Side-chain swaps in a nanobody against Photobacterium leiognathi Cu-Zn superoxide dismutase

The target was Cu-Zn superoxide dismutase from Photobacterium leiognathi: QDLTVKMTDLQTGKPVGTIELSQNKYGVVFTPELADLTPGMHGFHIHQNGSCASSEKDGKVVLGGAAGGHYDPEHTNKHGFPWTDDNHKGDLPALFVSANGLATNPVLAPRLTLKELKGHAIMIHAGGDNHSDMPKALGGGGARVACGVIQ

The starting nanobody, numbered sequentially rather than by an antibody scheme, was: QVQLQESGGGLVQPGSSLRLSCAASGFTFDGYGMHWVRQAPGKGPEWVSIIAGGVGTANYATSVKGRFSISRDNPSKTLYLQMNSLRPEDSAVYYCARIEGYAEDSEVYGFDDFYRGQGTQVTVSS

All structures and binding effects here were predicted from computer models, not measured.

Step 1 tested E104→Q + E107→Q in the binder's CDR3, and predicted binding worsened sharply against the starting design. E104 had rested against target A126 and G127, while E107 had touched target V62 and A143 and formed a salt bridge with R144. Glutamine keeps the size but drops the charge, so losing that bridge was a plausible cause, although the variant had no reliable pose in which to check. The start remained the parent, meaning the best design so far.

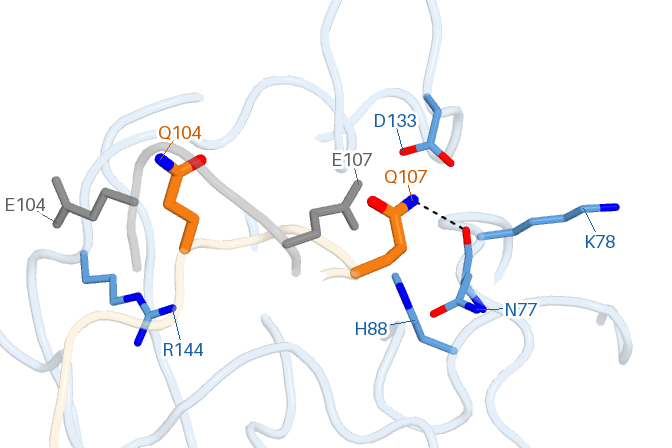
Binder E107→Q + E104→Q near target N77, K78, H88, D133 and R144, with the old binder laid onto the new pose, old side chains gray, new ones orange and target residues blue. Each close-up shows one of several predicted models, with close polar atoms joined by dashes; the text counts only contacts that most of the models share.

Carrying G33→L + G101→Q in step 2, the binder was predicted to bind far worse than the parent. Both glycines, in CDR1 and CDR3 respectively, had hydrogen bonded to target Q11 through their backbones. The variant could not be placed with confidence. A backbone that approaches so closely may leave little room for a large side chain, but either swap could have been responsible.

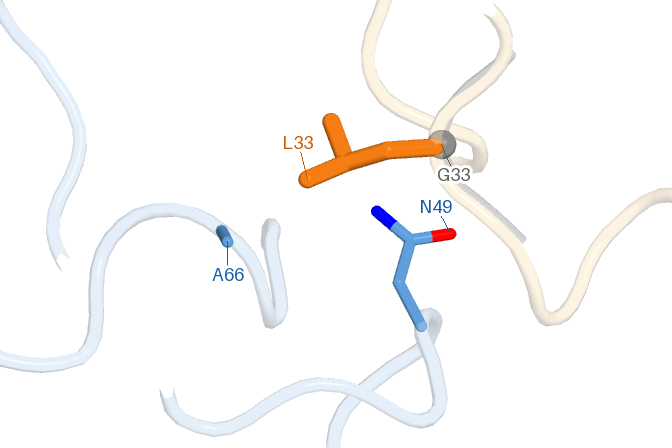
Binder G33→L with target N49 and A66, the old binder overlaid on the new pose.

Step 3 modeled Y32→T + I99→Y, which appeared to impair binding severely. Binder Y32 in CDR1 had only grazed target Q11 and T12, whereas I99 in CDR3 had packed against target Q11 and L63. Again no dependable pose emerged. A tyrosine may have been too bulky at 99, or the ring at 32 may have supported its own loop.

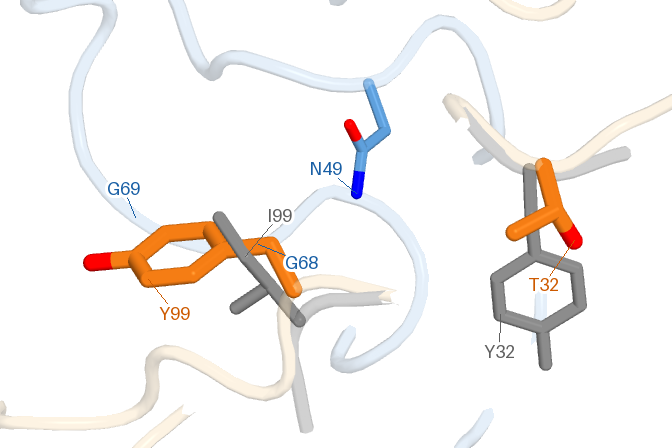
Binder I99→Y + Y32→T with target N49, G68 and G69, the old binder overlaid on the new pose.

In step 4 the swaps were N59→Q + Y102→T, and predicted binding fell steeply. In CDR2, binder Q59 kept the hydrogen bond to the backbone of target S54 and added contacts nearby. The larger change was in CDR3. Y102 had hydrogen bonded to target D9 and the Q11 backbone while lying against Q11, A143, R144 and V145, but threonine reached only A126. Binder I99 and G101 also lost contacts with target Q11. The missing ring was therefore the likelier cause, though it was not tested alone.

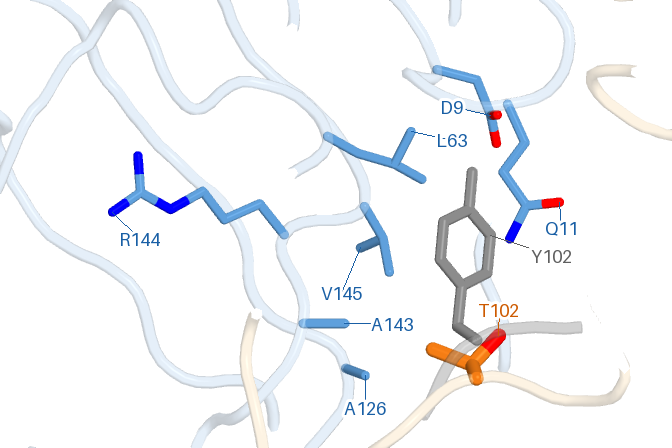
Binder Y102→T among target D9, Q11, L63, A126, A143, R144 and V145.

With G31→K + A103→S in step 5, the binder was predicted to bind better than the parent. The swapped residues' contacts did not explain why: K31 in CDR1 only brushed target T12, and S103 in CDR3 kept alanine's backbone hydrogen bond to target A143. Elsewhere, binder D30 gained a salt bridge to target K14 and binder G54 a backbone bond to target T12, while binder G101 and S106 lost backbone bonds. The loops may have settled a little differently. Both swaps were carried into the new parent.

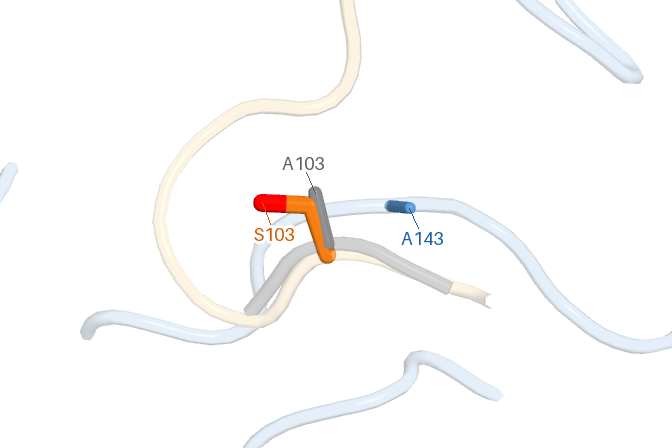
Binder A103→S beside target A143.

The model for step 6 contained G101→T + Y102→R, which appeared to weaken binding greatly. Binder T101 made no lasting target contact. R102 formed a salt bridge with target D9 and a hydrogen bond to Q11, but of tyrosine's packing against Q11, L63, A143, R144 and V145, only V145 remained. Binder G53 and G54 also lost backbone bonds to target Q11 and T12. A new charge pair apparently could not make up for these losses.

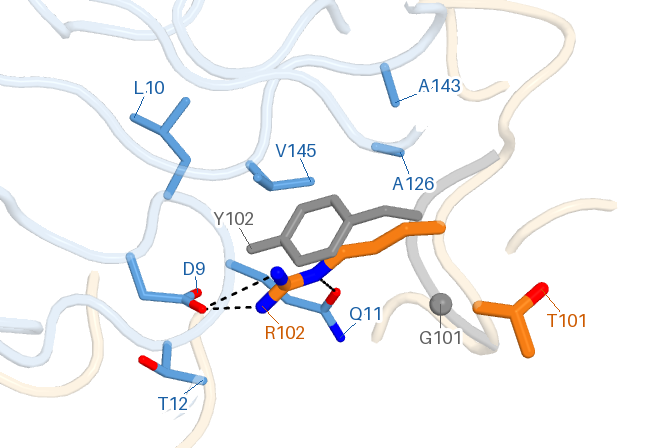
Binder Y102→R + G101→T among target D9, L10, Q11, T12, A126, A143 and V145.

Step 7 tested G101→S + E104→K, and predicted binding held about level, so the parent stayed. Binder S101 had no steady contact where glycine had skimmed target Q11. K104 lay against target A126 and G127 just as glutamate had. Tolerance of a reversed charge suggested that 104 did not need an acid, which made E107→Q the stronger suspect in step 1.

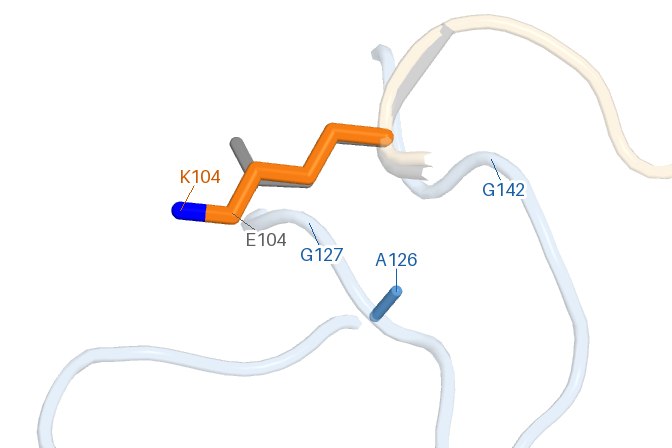
Binder E104→K beside target A126, G127 and G142.

Bearing G33→A + S103→D in step 8, the binder was expected to bind much worse than the parent. Binder G33 and S103 had made backbone-to-backbone hydrogen bonds with target Q11 and A143 respectively, and the variant gave no trustworthy pose. Even a methyl group might have crowded position 33, or aspartate might have been costly to bury where neutral alanine and serine had both fitted.

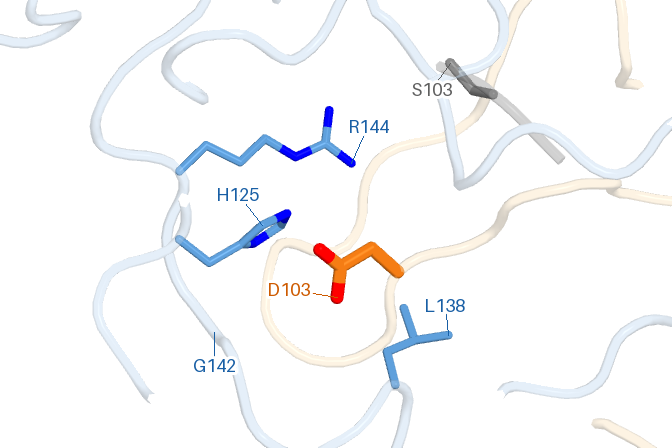
Binder S103→D with target H125, L138, G142 and R144, the old binder overlaid on the new pose.

Step 9 modeled G33→S + Y102→R, and the pair appeared to impair binding badly. Binder S33 kept the backbone bond to target Q11 and added contacts with T12, so a small side chain could physically fit there. R102 again paired with target D9 but packed only against V145, and binder G53 and G54 again lost backbone bonds. Seeing the same pattern as in step 6 pointed toward the shared arginine.

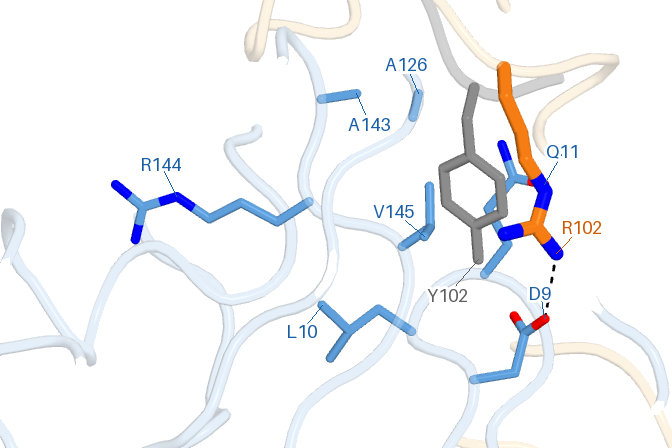
Binder Y102→R among target D9, L10, Q11, A126, A143, R144 and V145.

For step 10 the swaps were A52→L + V55→S in CDR2, and predicted binding improved. Both old residues had made only glancing contact with the target loop around T12. The longer L52 packed against target Q11 and T12, while S55 made a backbone hydrogen bond to T12 and sat against G13. Filling this space plausibly outweighed the losses, which included the bridge from binder D30 to target K14 and the bond from binder G53 to target T12. This pair was carried forward.

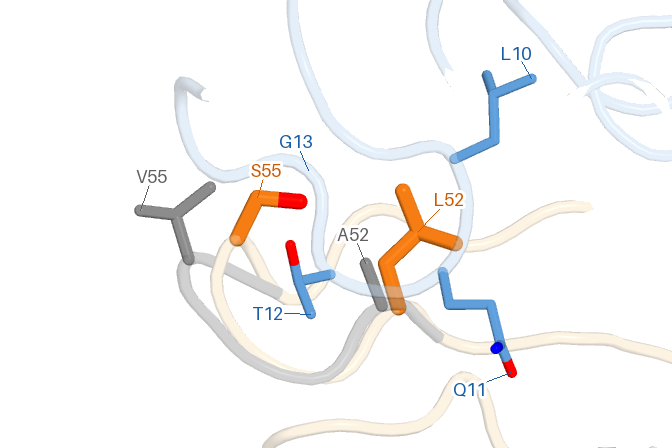
Binder A52→L + V55→S along target L10, Q11, T12 and G13.

Carrying G54→L + E104→S in step 11, the binder was predicted to bind much like the parent. Binder L54 kept the backbone bond to target T12 and added packing against T12 and K14. The shorter S104 gave up its packing against target A126 and G127 for faint contacts around K136 and G140 to G142. The gain and loss may have cancelled, or neither mattered much. The parent was unchanged.

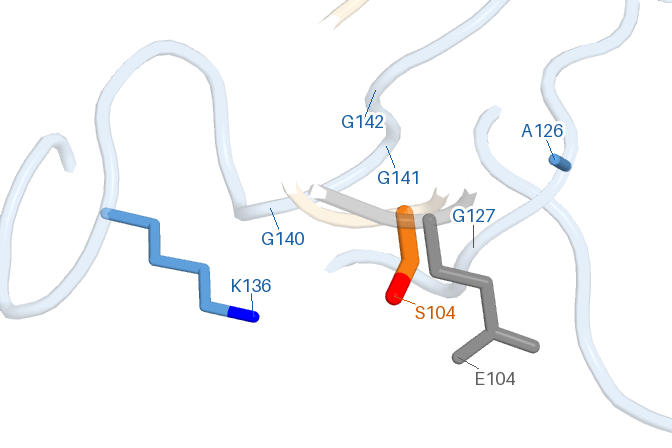
Binder E104→S near target A126, G127, K136 and G140 to G142.

Modeled in step 12 was E104→S + V108→E, which appeared to enhance binding slightly. Binder E108 preserved valine's packing against target K60 and V62 and added a salt bridge to K60, as glutamate can with its short hydrocarbon stem and charged tip. This time S104 hydrogen bonded to target K136. Since E104→S had also been in the neutral step 11, the bridge was a tempting explanation, but serine's new bond could have contributed too. Both swaps joined the parent.

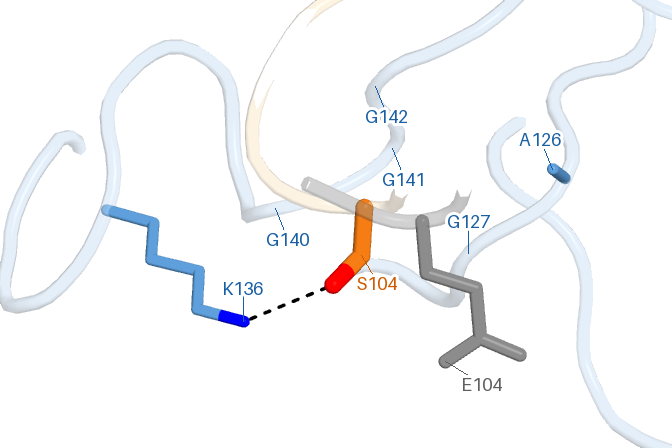
Binder E104→S with target A126, G127, K136 and G140 to G142 around it.

Step 13 tested S55→H + E108→M, and predicted binding worsened. Binder M108 still lay against target K60 and V62 but could not form the salt bridge. H55 hydrogen bonded to the backbone of target G13 while giving up the backbone bond to T12, and binder S104 lost its bond to target K136. The result fitted a useful role for charge at 108 without isolating it.

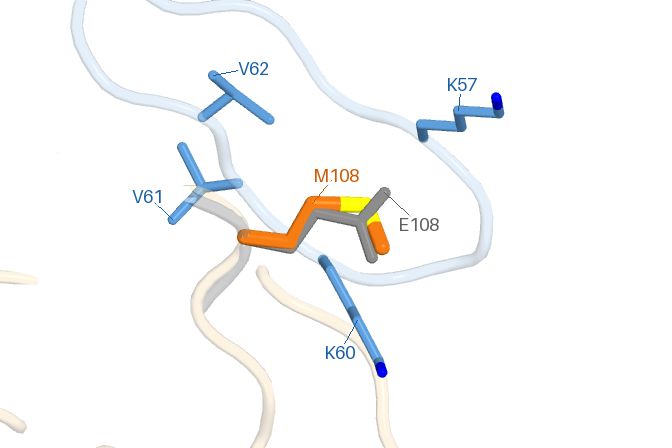
Binder E108→M beside target K57, K60, V61 and V62.

With Y32→T + Y102→M in step 14, the binder was computed to bind far worse than the parent. Position 32 hardly touched target Q11 before or after. M102 retained packing against target Q11 and V145 but lost A126, A143 and the hydrogen bond to Q11, and binder G33 lost its bonds to Q11 as well. A flexible hydrophobic chain seemed a poor substitute for tyrosine's ring and hydroxyl, although Y32→T, also present in step 3, may have shared the blame.

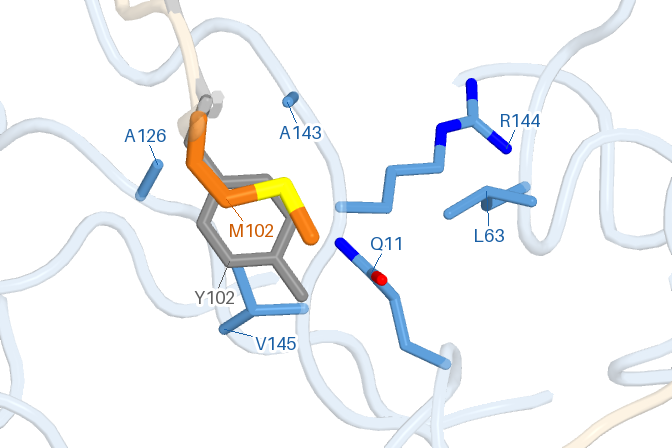
Binder Y102→M among target Q11, L63, A126, A143, R144 and V145.

Step 15 modeled G53→L + S106→W, which appeared to damage binding severely. Binder G53 in CDR2 had made a backbone hydrogen bond with target Q11, and S106 in CDR3 had lightly touched target G142 and A143. No convincing pose was found, so crowding by either larger side chain, or loss of glycine's backbone freedom, remained conjecture.

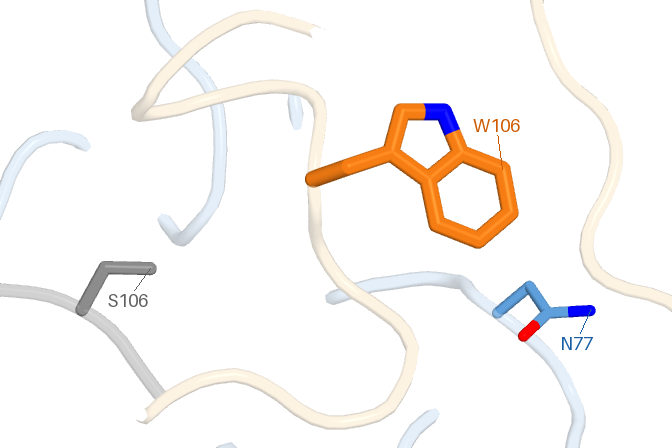
Binder S106→W with target N77, the old binder overlaid on the new pose.

The best design was the one from step 12, carrying G31→K + A52→L + V55→S + A103→S + E104→S + V108→E. It had a confidently modeled interface and was predicted to bind far better than the start. Its sequence was: QVQLQESGGGLVQPGSSLRLSCAASGFTFDKYGMHWVRQAPGKGPEWVSIILGGSGTANYATSVKGRFSISRDNPSKTLYLQMNSLRPEDSAVYYCARIEGYSSDSEEYGFDDFYRGQGTQVTVSS

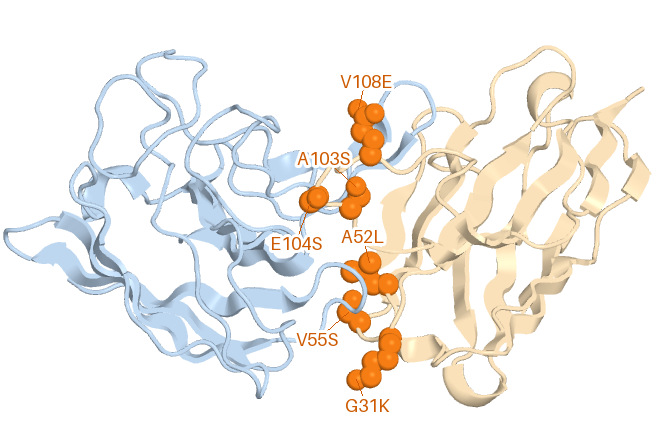
The whole final complex, with the target pale blue, the binder pale orange and side chains that differ from the start as orange spheres.

Overall, the predictions favored a binder that held the target's Q11 to G13 loop through backbone hydrogen bonds from G33, G53, G54 and S55, with aliphatic L52 and I99 packed alongside. In CDR3 they favored tyrosine at 102, spanning target Q11, A126, A143 and V145, and a small neutral residue at 103 against target A143. Acids at binder 105, 107 and 108 met target K136, R144 and K60 respectively, while 104 accepted glutamate, lysine or serine. Binder W47, T62 and Y109, never varied, covered the target's E56 to L63 stretch, with binder N59 bonded to target S54 nearby.

The predictions disfavored variants that replaced Y102, neutralized E107, put aspartate at 103, shrank Y32, substituted G33, or added large side chains at 53, 99, 101 or 106. Because the swaps came in pairs, each of those cautions was an inference, and keeping the tyrosine at 102 had the most support.